Editing a nanobody against FKBP1A

The starting design was a 116-residue nanobody directed at the peptidyl-prolyl cis-trans isomerase FKBP1A, and it had no well-defined position on the target. All structures and effects described here are a structural model's predictions, plausible but not checked by experiment.

Target sequence: MGVQVETISSGDGRTFPKRGQTCVVHYTGMLEDGKKFDSSRDRNKPFKFTLGKQEVIRGWEEGVAQMSVGQRAKLIISPDYAYGATGHPGIIPPHATLVFDVELLKLE

Starting nanobody: QVQLVESGGGLVQPGGRLRLSCAASGFTEKIYAMQWYRQSPGTERELVAAIATESGITDYGDSVKGRFTISRDNAKTTVYLEMNSLKPEDTATYYCSAEVGIRRYWGRGTQVTVSS

Here is the predicted structure of the unmutated complex.
């Protein structure tokens, strides 16, 4: 299934990330039961990555590309688009579906 | 500077074997998993094998299961891919990757060519 994008708050509806652009986001990563495992908001520091460089899990590559600037969305990411069978020991179990609350703050 | 360096690629006849290595250096955060991917021209990179560095849990692509084995050294900073019973369709650039949190890092790749 890959990644499903559910809008929480609309963005501008016209400014979408392109390959090679740096996405500046805030995020909270959760297990399917809602348990948080990571958050840029807790660190009070936005996270940056360059789209199209495969610098993040596939669910983010495809999911954030569908968001416009200012949008906040829930990304529901299947294991094969996240950490698969290996998981993230002690944090994310094998074969886990993940939910990310992502806000696209700006493009650079 | 974070670095992943692949080695061990080359030209081999069908039915042959190769051993690839990937050395990780410069990481200040813990690497939780390392993988081998491969890519032929005109295709997307595909997962070949993965290993969780602490637990040792492995995963393999269907086309290599039973023929390839991923392993790691005691320091958990170098991973290996033992490739047996090689076929022409295994010809590709093989890339090492490492997962640190949400980030994924990539090596530059090493070429494997299986040809008579």
């Amino acid at each position: 299934m890959g990644v499903q994008v559910e809008t929480i708050s609309s963005g501008d509806g016209r400014t979408f990330p392109k390959r090679g652009q740096t996405c500046v986001v805030h995020y909270t990563g959760m297990l399917e039961d809602g348990k948080k495992f990571d958050s840029s908001r807790d660190r009070n520091k936005p996270f940056k990555f360059t789209l199209g460089k495969q610098e993040v899990i596939r669910g983010w590559e495809e999911g954030v590309a569908q968001m416009s600037v200012g949008q906040r969305a829930k990304l529901i990411i299947s294991p094969d688009y996240a950490y698969g069978a290996t998981g993230h020991p002690g944090i994310i179990p094998p074969h886990a579906t993940l939910v990310f609350d992502v806000e696209l703050l700006k493009l650079e | 500077q974070v670095q992943l360096v692949e080695s061990g690629g080359g030209l081999v006849q069908p039915g042959g074997r190769l051993r690839l290595s990937c050395a990780a250096s410069g990481f200040t955060e813990k690497i939780y998993a390392m993988q081998w991917y491969r890519q032929s021209p005109g295709t997307e990179r595909e997962l070949v094998a993965a290993i969780a560095t602490e637990s040792g849990i492995t995963d393999y692509g269907d086309s290599v299961k039973g023929r390839f084995t991923i392993s790691r050294d005691n320091a958990k900073t170098t991973v290996y891919l033992e490739m047996n019973s090689l076929k022409p369709e295994d010809t590709a650039t093989y890339y090492c990757s490492a997962e640190v949190g949400i980030r994924r890092y990539w090596g530059r790749g090493t070429q494997v060519t299986v040809s008579s």

Residues are numbered sequentially along each chain, not by an antibody scheme. Every edit was made in the nanobody, and each trial was compared with the parent, the best design up to that point.

Trial 1. The edit p.Ala33Gln lengthened a small CDR1 side chain, which had no assignable contacts in the unsettled starting complex. Computed binding went up, and the edit was kept. The nanobody now had a defined position, with Gln33 hydrogen bonding to target Thr86 and to the backbone of target Tyr83 and Gly87. Glutamine's amide can both donate and accept hydrogen bonds, so it probably anchored this target loop in a way that a methyl group could not.

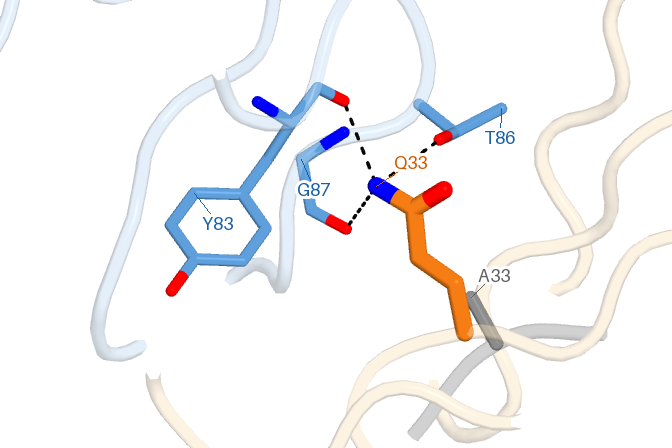
The edit p.Ala33Gln beside target Tyr83, Thr86 and Gly87, with the old side chain gray, the new one orange and target residues blue. The close-ups each come from a single predicted structure, whose polar contacts are dashed; the description keeps to bonds found in a majority of the models.

Trial 2. The edits p.Ile102Val and p.Arg104Lys were made together in CDR3. Ile102 had sat against target Tyr27, Phe47, Trp60 and Phe100, with its backbone hydrogen bonded to target Tyr83 and the backbone of target Ile57. Arg104 had rested on target Val56 and made a backbone-to-backbone bond with target Glu55. The pair was predicted to strengthen binding and entered the parent. Val102 gave up Tyr27 and the Tyr83 bond but retained the rest, while Lys104 reproduced arginine's contacts. Valine may have fitted the aromatic pocket more comfortably, although neither edit could be credited separately.

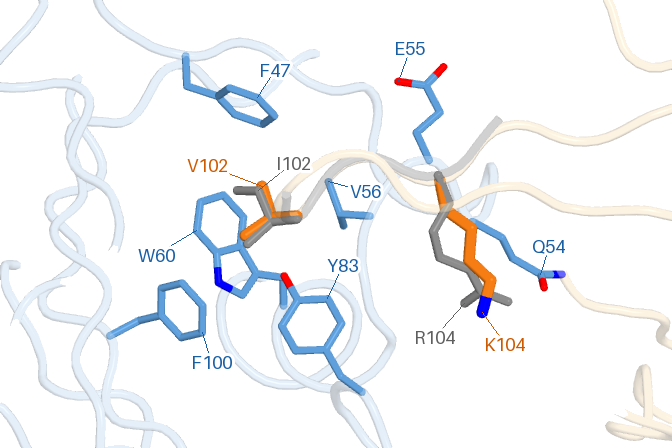
The edits p.Ile102Val and p.Arg104Lys with target Phe47, Glu55, Val56, Trp60, Tyr83 and Phe100.

Trial 3. This trial combined p.Ala52Asn in CDR2 with p.Gly101Ser in CDR3. Ala52 had lain against target Thr86, and the backbone of Gly101 had hydrogen bonded to target Tyr83. The variant was predicted to bind far more weakly, and it could no longer be placed reliably. Both edits added polar bulk where the parent approached the target closely, so crowding was plausible, but either could have been responsible.

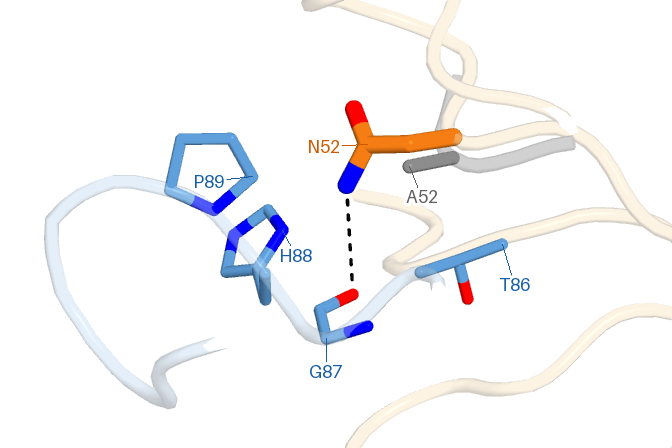
The edit p.Ala52Asn beside target Thr86, Gly87, His88 and Pro89.

Trial 4. The edit p.Arg103Lys exchanged one basic CDR3 residue for another. Arg103 had stretched across target Phe47 and hydrogen bonded to the backbone of target Lys48. Computed binding went down, so arginine stayed. Lys103 still touched Phe47 but lacked the hydrogen bond. Since the charge was unchanged, the longer reach and flat, donor-rich guanidinium group of arginine were probably what mattered.

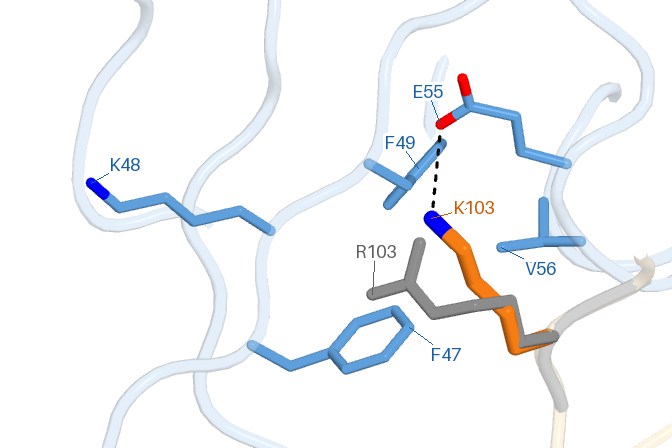
The edit p.Arg103Lys near target Phe47 and Lys48.

Trial 5. With p.Ala52His, an imidazole ring replaced the methyl group that had touched target Thr86. This was predicted to weaken binding greatly, and the complex lost its defined arrangement. As a lone edit, it showed that a change at position 52 was enough to unsettle the interface, most likely because the space beside the target loop was too narrow for a ring.

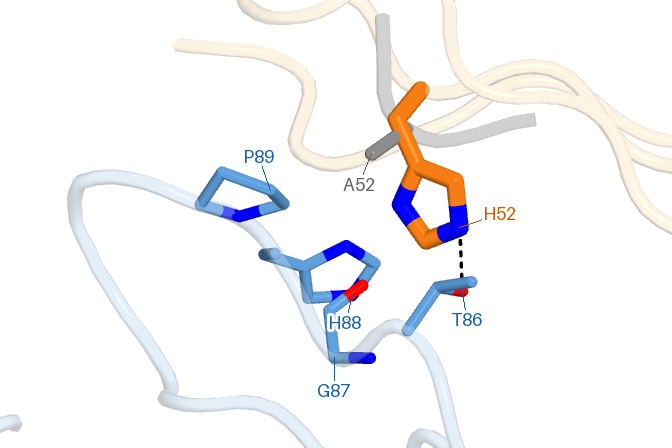
The edit p.Ala52His against the target loop from Thr86 to Pro89.

Trial 6. The edit p.Val102Phe put an aromatic residue in place of the valine nestled among target Phe47, Trp60 and Phe100. Computed binding fell steeply, and no dependable placement remained. An aromatic lining might seem to invite another ring, but a rigid phenyl group probably could not fit while the backbone stayed paired with target Ile57.

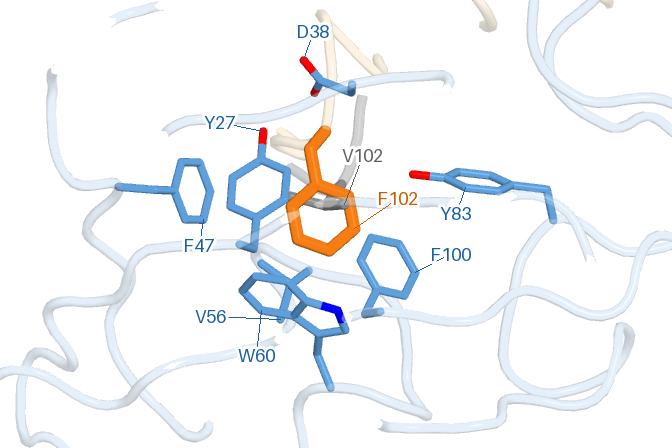
The edit p.Val102Phe amid target Tyr27, Phe47, Trp60, Tyr83 and Phe100.

Trial 7. The edit p.Lys104Tyr replaced the lysine that had lain along target Val56 and bonded, backbone to backbone, with target Glu55. The nanobody was predicted to bind much more weakly, and its position became uncertain. Losing a flexible, positive side chain near an acidic target residue may have been costly, though the parent's contacts included no salt bridge from this lysine and did not explain so large a drop.

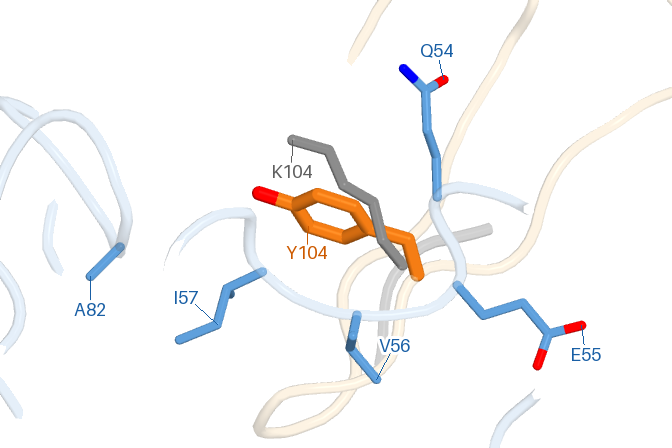
The edit p.Lys104Tyr alongside target Gln54, Glu55, Val56 and Ile57.

Trial 8. With p.Val102Ala, the side chain touching target Phe47, Trp60 and Phe100 was cut back to a methyl group. Computed binding dropped sharply, leaving no settled complex. Alanine presumably buried too little hydrophobic surface to hold CDR3 in the pocket. Together with trial 6, this suggested a narrow range of acceptable sizes.

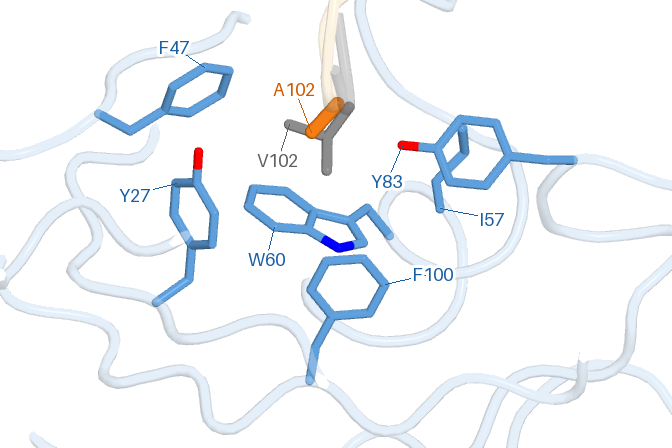
The edit p.Val102Ala facing target Phe47, Trp60 and Phe100.

Trial 9. Here p.Gln33Ser was paired with p.Arg103Lys. Gln33 had hydrogen bonded to target Tyr83, Thr86 and Gly87, while Arg103 had engaged target Phe47 and Lys48. The combination was predicted to weaken binding severely, and the nanobody could not be positioned with confidence. The lysine edit alone had cost less in trial 4, which pointed to serine for the further loss. Although polar, it was probably too short to reach glutamine's partners.

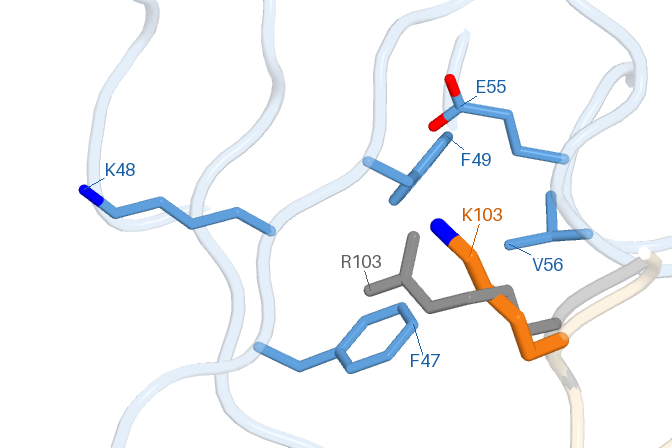
The edit p.Arg103Lys with target Phe47, Lys48 and Phe49.

Trial 10. The edits p.Ser55Thr and p.Thr58Ile both fell in CDR2, where Ser55 had touched target Pro89 and Thr58 had only grazed target Thr86. The variant was predicted to bind more weakly and was set aside. Thr55 still met Pro89, and Ile58 remained at the fringe of Thr86. These unchanged contacts neither explained the loss nor showed which edit caused it.

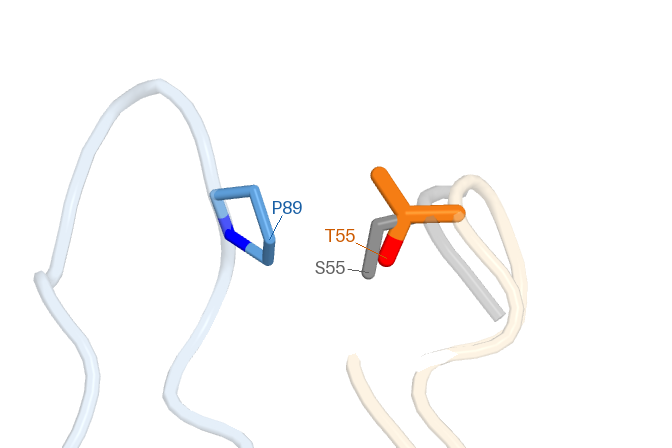
The edit p.Ser55Thr next to target Pro89.

Trial 11. The edits p.Ala52Leu and p.Ile57Leu changed the CDR2 residues Ala52 and Ile57, both of which had leaned on target Thr86. Computed binding went down by a wide margin, with no trustworthy arrangement of the complex. Like asparagine and histidine, leucine was larger than alanine, suggesting that size mattered more than polarity at position 52. A contribution from the edit at binder position 57 could not be excluded.

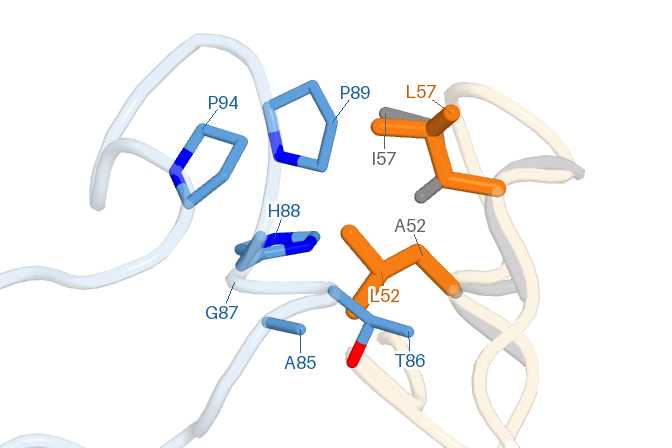
The edits p.Ala52Leu and p.Ile57Leu, laid onto the parent's pose, near target Ala85, Thr86, His88 and Pro89.

Trial 12. This trial joined p.Ala50Thr in CDR2 to p.Lys104Tyr. Ala50 had just brushed target Thr86, and Lys104 had contacted target Glu55 and Val56. The pair was predicted to weaken binding, so the parent stood, but this time the complex remained defined. Thr50 settled against Thr86, and Tyr104 kept the backbone bond while spreading over target Glu55, Val56 and Ile57. Binder Val102 gained packing against target Ile57, whereas binder Asp59 left target Ala85. Tyrosine could evidently be accommodated, and Thr50 may have softened the loss seen in trial 7, but the broader contact did not make up for replacing lysine.

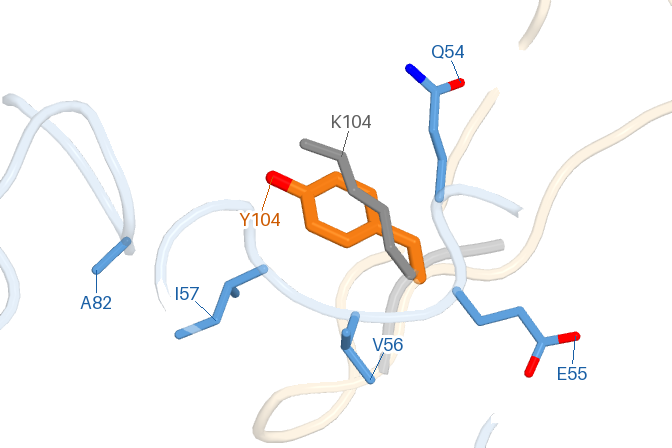
The edit p.Lys104Tyr with target Glu55, Val56 and Ile57.

Trial 13. The edits p.Ser55Tyr and p.Asp59Glu enlarged the CDR2 residues that had touched target Pro89 and Ala85, respectively. Computed binding was essentially unchanged, and neither was retained. Tyr55 lay against Pro89, while Glu59 kept the Ala85 contact and added hydrogen bonds to target Thr86 and to the backbone of Ala85 and Thr86. Binder Tyr32 reached target Ile92, and binder Ala52 reached Pro89. However, binder Gln33 traded its hydrogen bond with Thr86 for simple packing, and binder Ile57 lost contact with that threonine. The gains and losses may have cancelled.

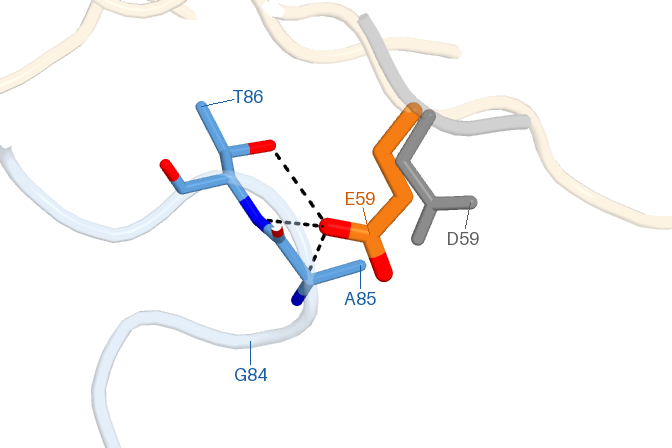
The edit p.Asp59Glu beside target Gly84, Ala85 and Thr86.

Trial 14. The edit p.Val102Leu lengthened the aliphatic side chain held by target Phe47, Trp60 and Phe100. Computed binding declined, and valine stayed. Leu102 preserved the backbone bond and touched target Tyr27, Ile57, Trp60 and Phe100, but missed Phe47, while binder Lys104 came away from target Val56. Leucine was better tolerated than phenylalanine or alanine, yet its shape seemed to shift CDR3 from its preferred seat.

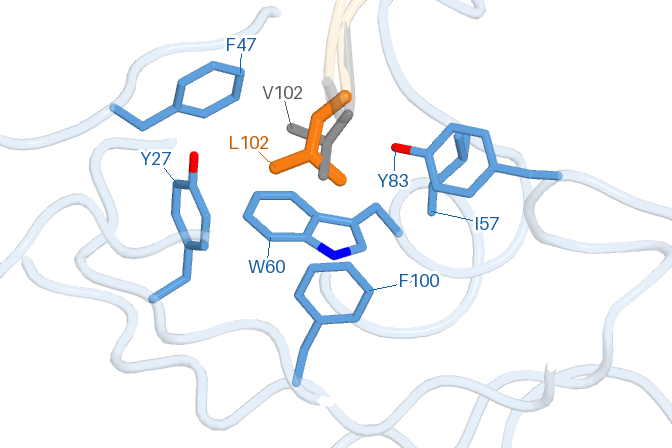
The edit p.Val102Leu among target Tyr27, Phe47, Ile57, Trp60 and Phe100.

Trial 15. With p.Gly101His, a side chain was added to the glycine whose backbone had hydrogen bonded to target Tyr83. The design was predicted to bind more weakly and was not carried forward. His101 maintained that bond, and it also touched and hydrogen bonded to target Asp38. There was thus room for a side chain, so crowding here was a less likely cause in trial 3. The new bond may not have repaid the cost of stripping water from polar groups, or the loop may have preferred glycine's backbone freedom.

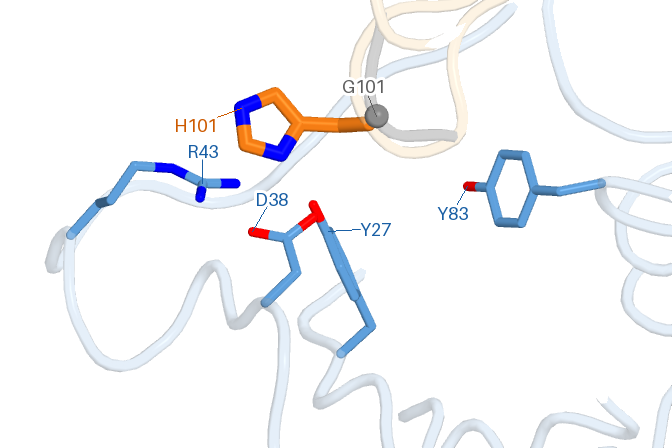
The edit p.Gly101His with target Tyr27, Asp38, Arg43 and Tyr83.

Trial 16. The edit p.Glu99Thr replaced an acidic CDR3 residue that had rested against target Tyr83. It was predicted to strengthen binding greatly and joined the parent. Thr99 kept the Tyr83 contact, and binder Tyr32 gained one with target Ile92. That addition had also appeared in trial 13 without a net benefit, so it was unlikely to be the whole explanation. More probably, glutamate had been partly buried without a partner for its charge, and a compact, neutral threonine relieved that penalty.

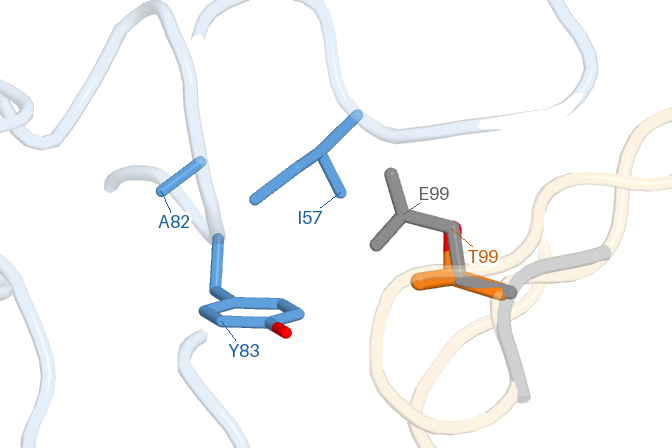
The edit p.Glu99Thr near target Ile57, Ala82 and Tyr83.

Trial 17. The edit p.Ser55Phe exchanged the small CDR2 residue touching target Pro89 for an aromatic one. Computed binding rose, and the edit was kept. Phe55 lay against Pro89, and binder Ala52 and Glu54 now touched that proline too. Aromatic faces pair well with proline rings, which likely helped CDR2 close around it. Tyrosine might have done likewise in trial 13, but its effect was inseparable from that of p.Asp59Glu.

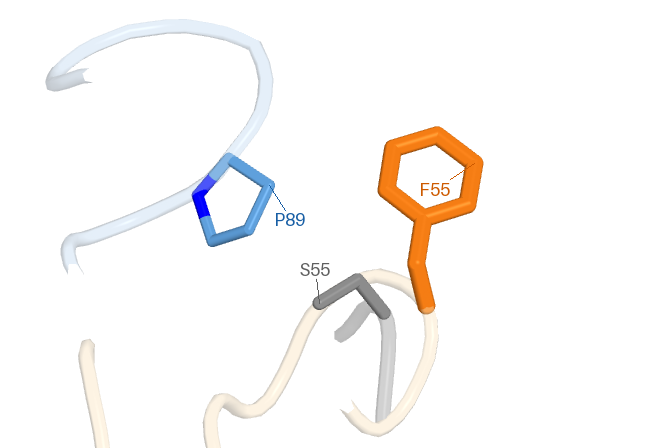
The edit p.Ser55Phe against target Pro89.

The best design came from trial 17 and carried p.Ala33Gln, p.Ser55Phe, p.Glu99Thr, p.Ile102Val and p.Arg104Lys. It was predicted to bind far more tightly than the starting nanobody, with a confidently modelled interface.

Final nanobody: QVQLVESGGGLVQPGGRLRLSCAASGFTEKIYQMQWYRQSPGTERELVAAIATEFGITDYGDSVKGRFTISRDNAKTTVYLEMNSLKPEDTATYYCSATVGVRKYWGRGTQVTVSS

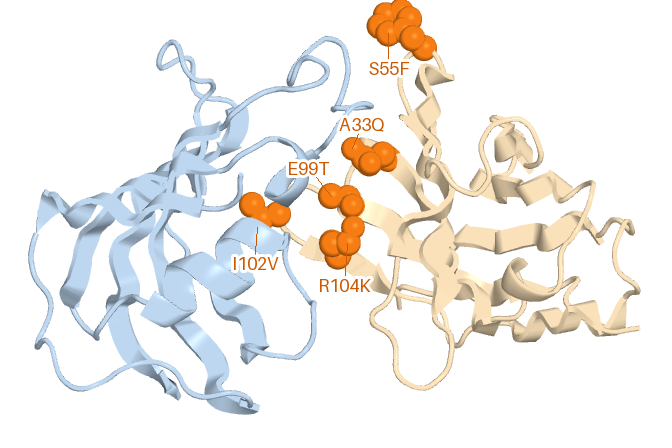
The final complex, with the target pale blue, the nanobody pale orange and the side chains that differ from the start as orange spheres.

The predictions favored a binder that filled the target's aromatic pocket while gripping the neighboring loop. In the pocket formed by target Phe47, Trp60 and Phe100, they preferred a compact, branched aliphatic residue at binder position 102, with valine ahead of leucine and far ahead of alanine or phenylalanine. Backbone hydrogen bonds from binder Gly101, Val102 and Lys104 to target Tyr83, Ile57 and Glu55, respectively, held CDR3 in place, and framework Trp106 added a contact with target Gln54. Binder position 103 favored arginine, which could cover target Phe47 and reach the backbone of Lys48.

Along the target loop from Tyr83 to Pro89, the predictions favored a long hydrogen-bonding amide at binder position 33, alanine at 52, phenylalanine at 55 and a small, neutral residue at 99. They argued against acidic glutamate beside target Tyr83, shortening binder Gln33, enlarging binder Ala52 or Gly101, and tyrosine at binder position 104. Extra contacts alone did not reliably raise computed binding, and the favored side chains were those that suited the available space while leaving the existing anchors in place.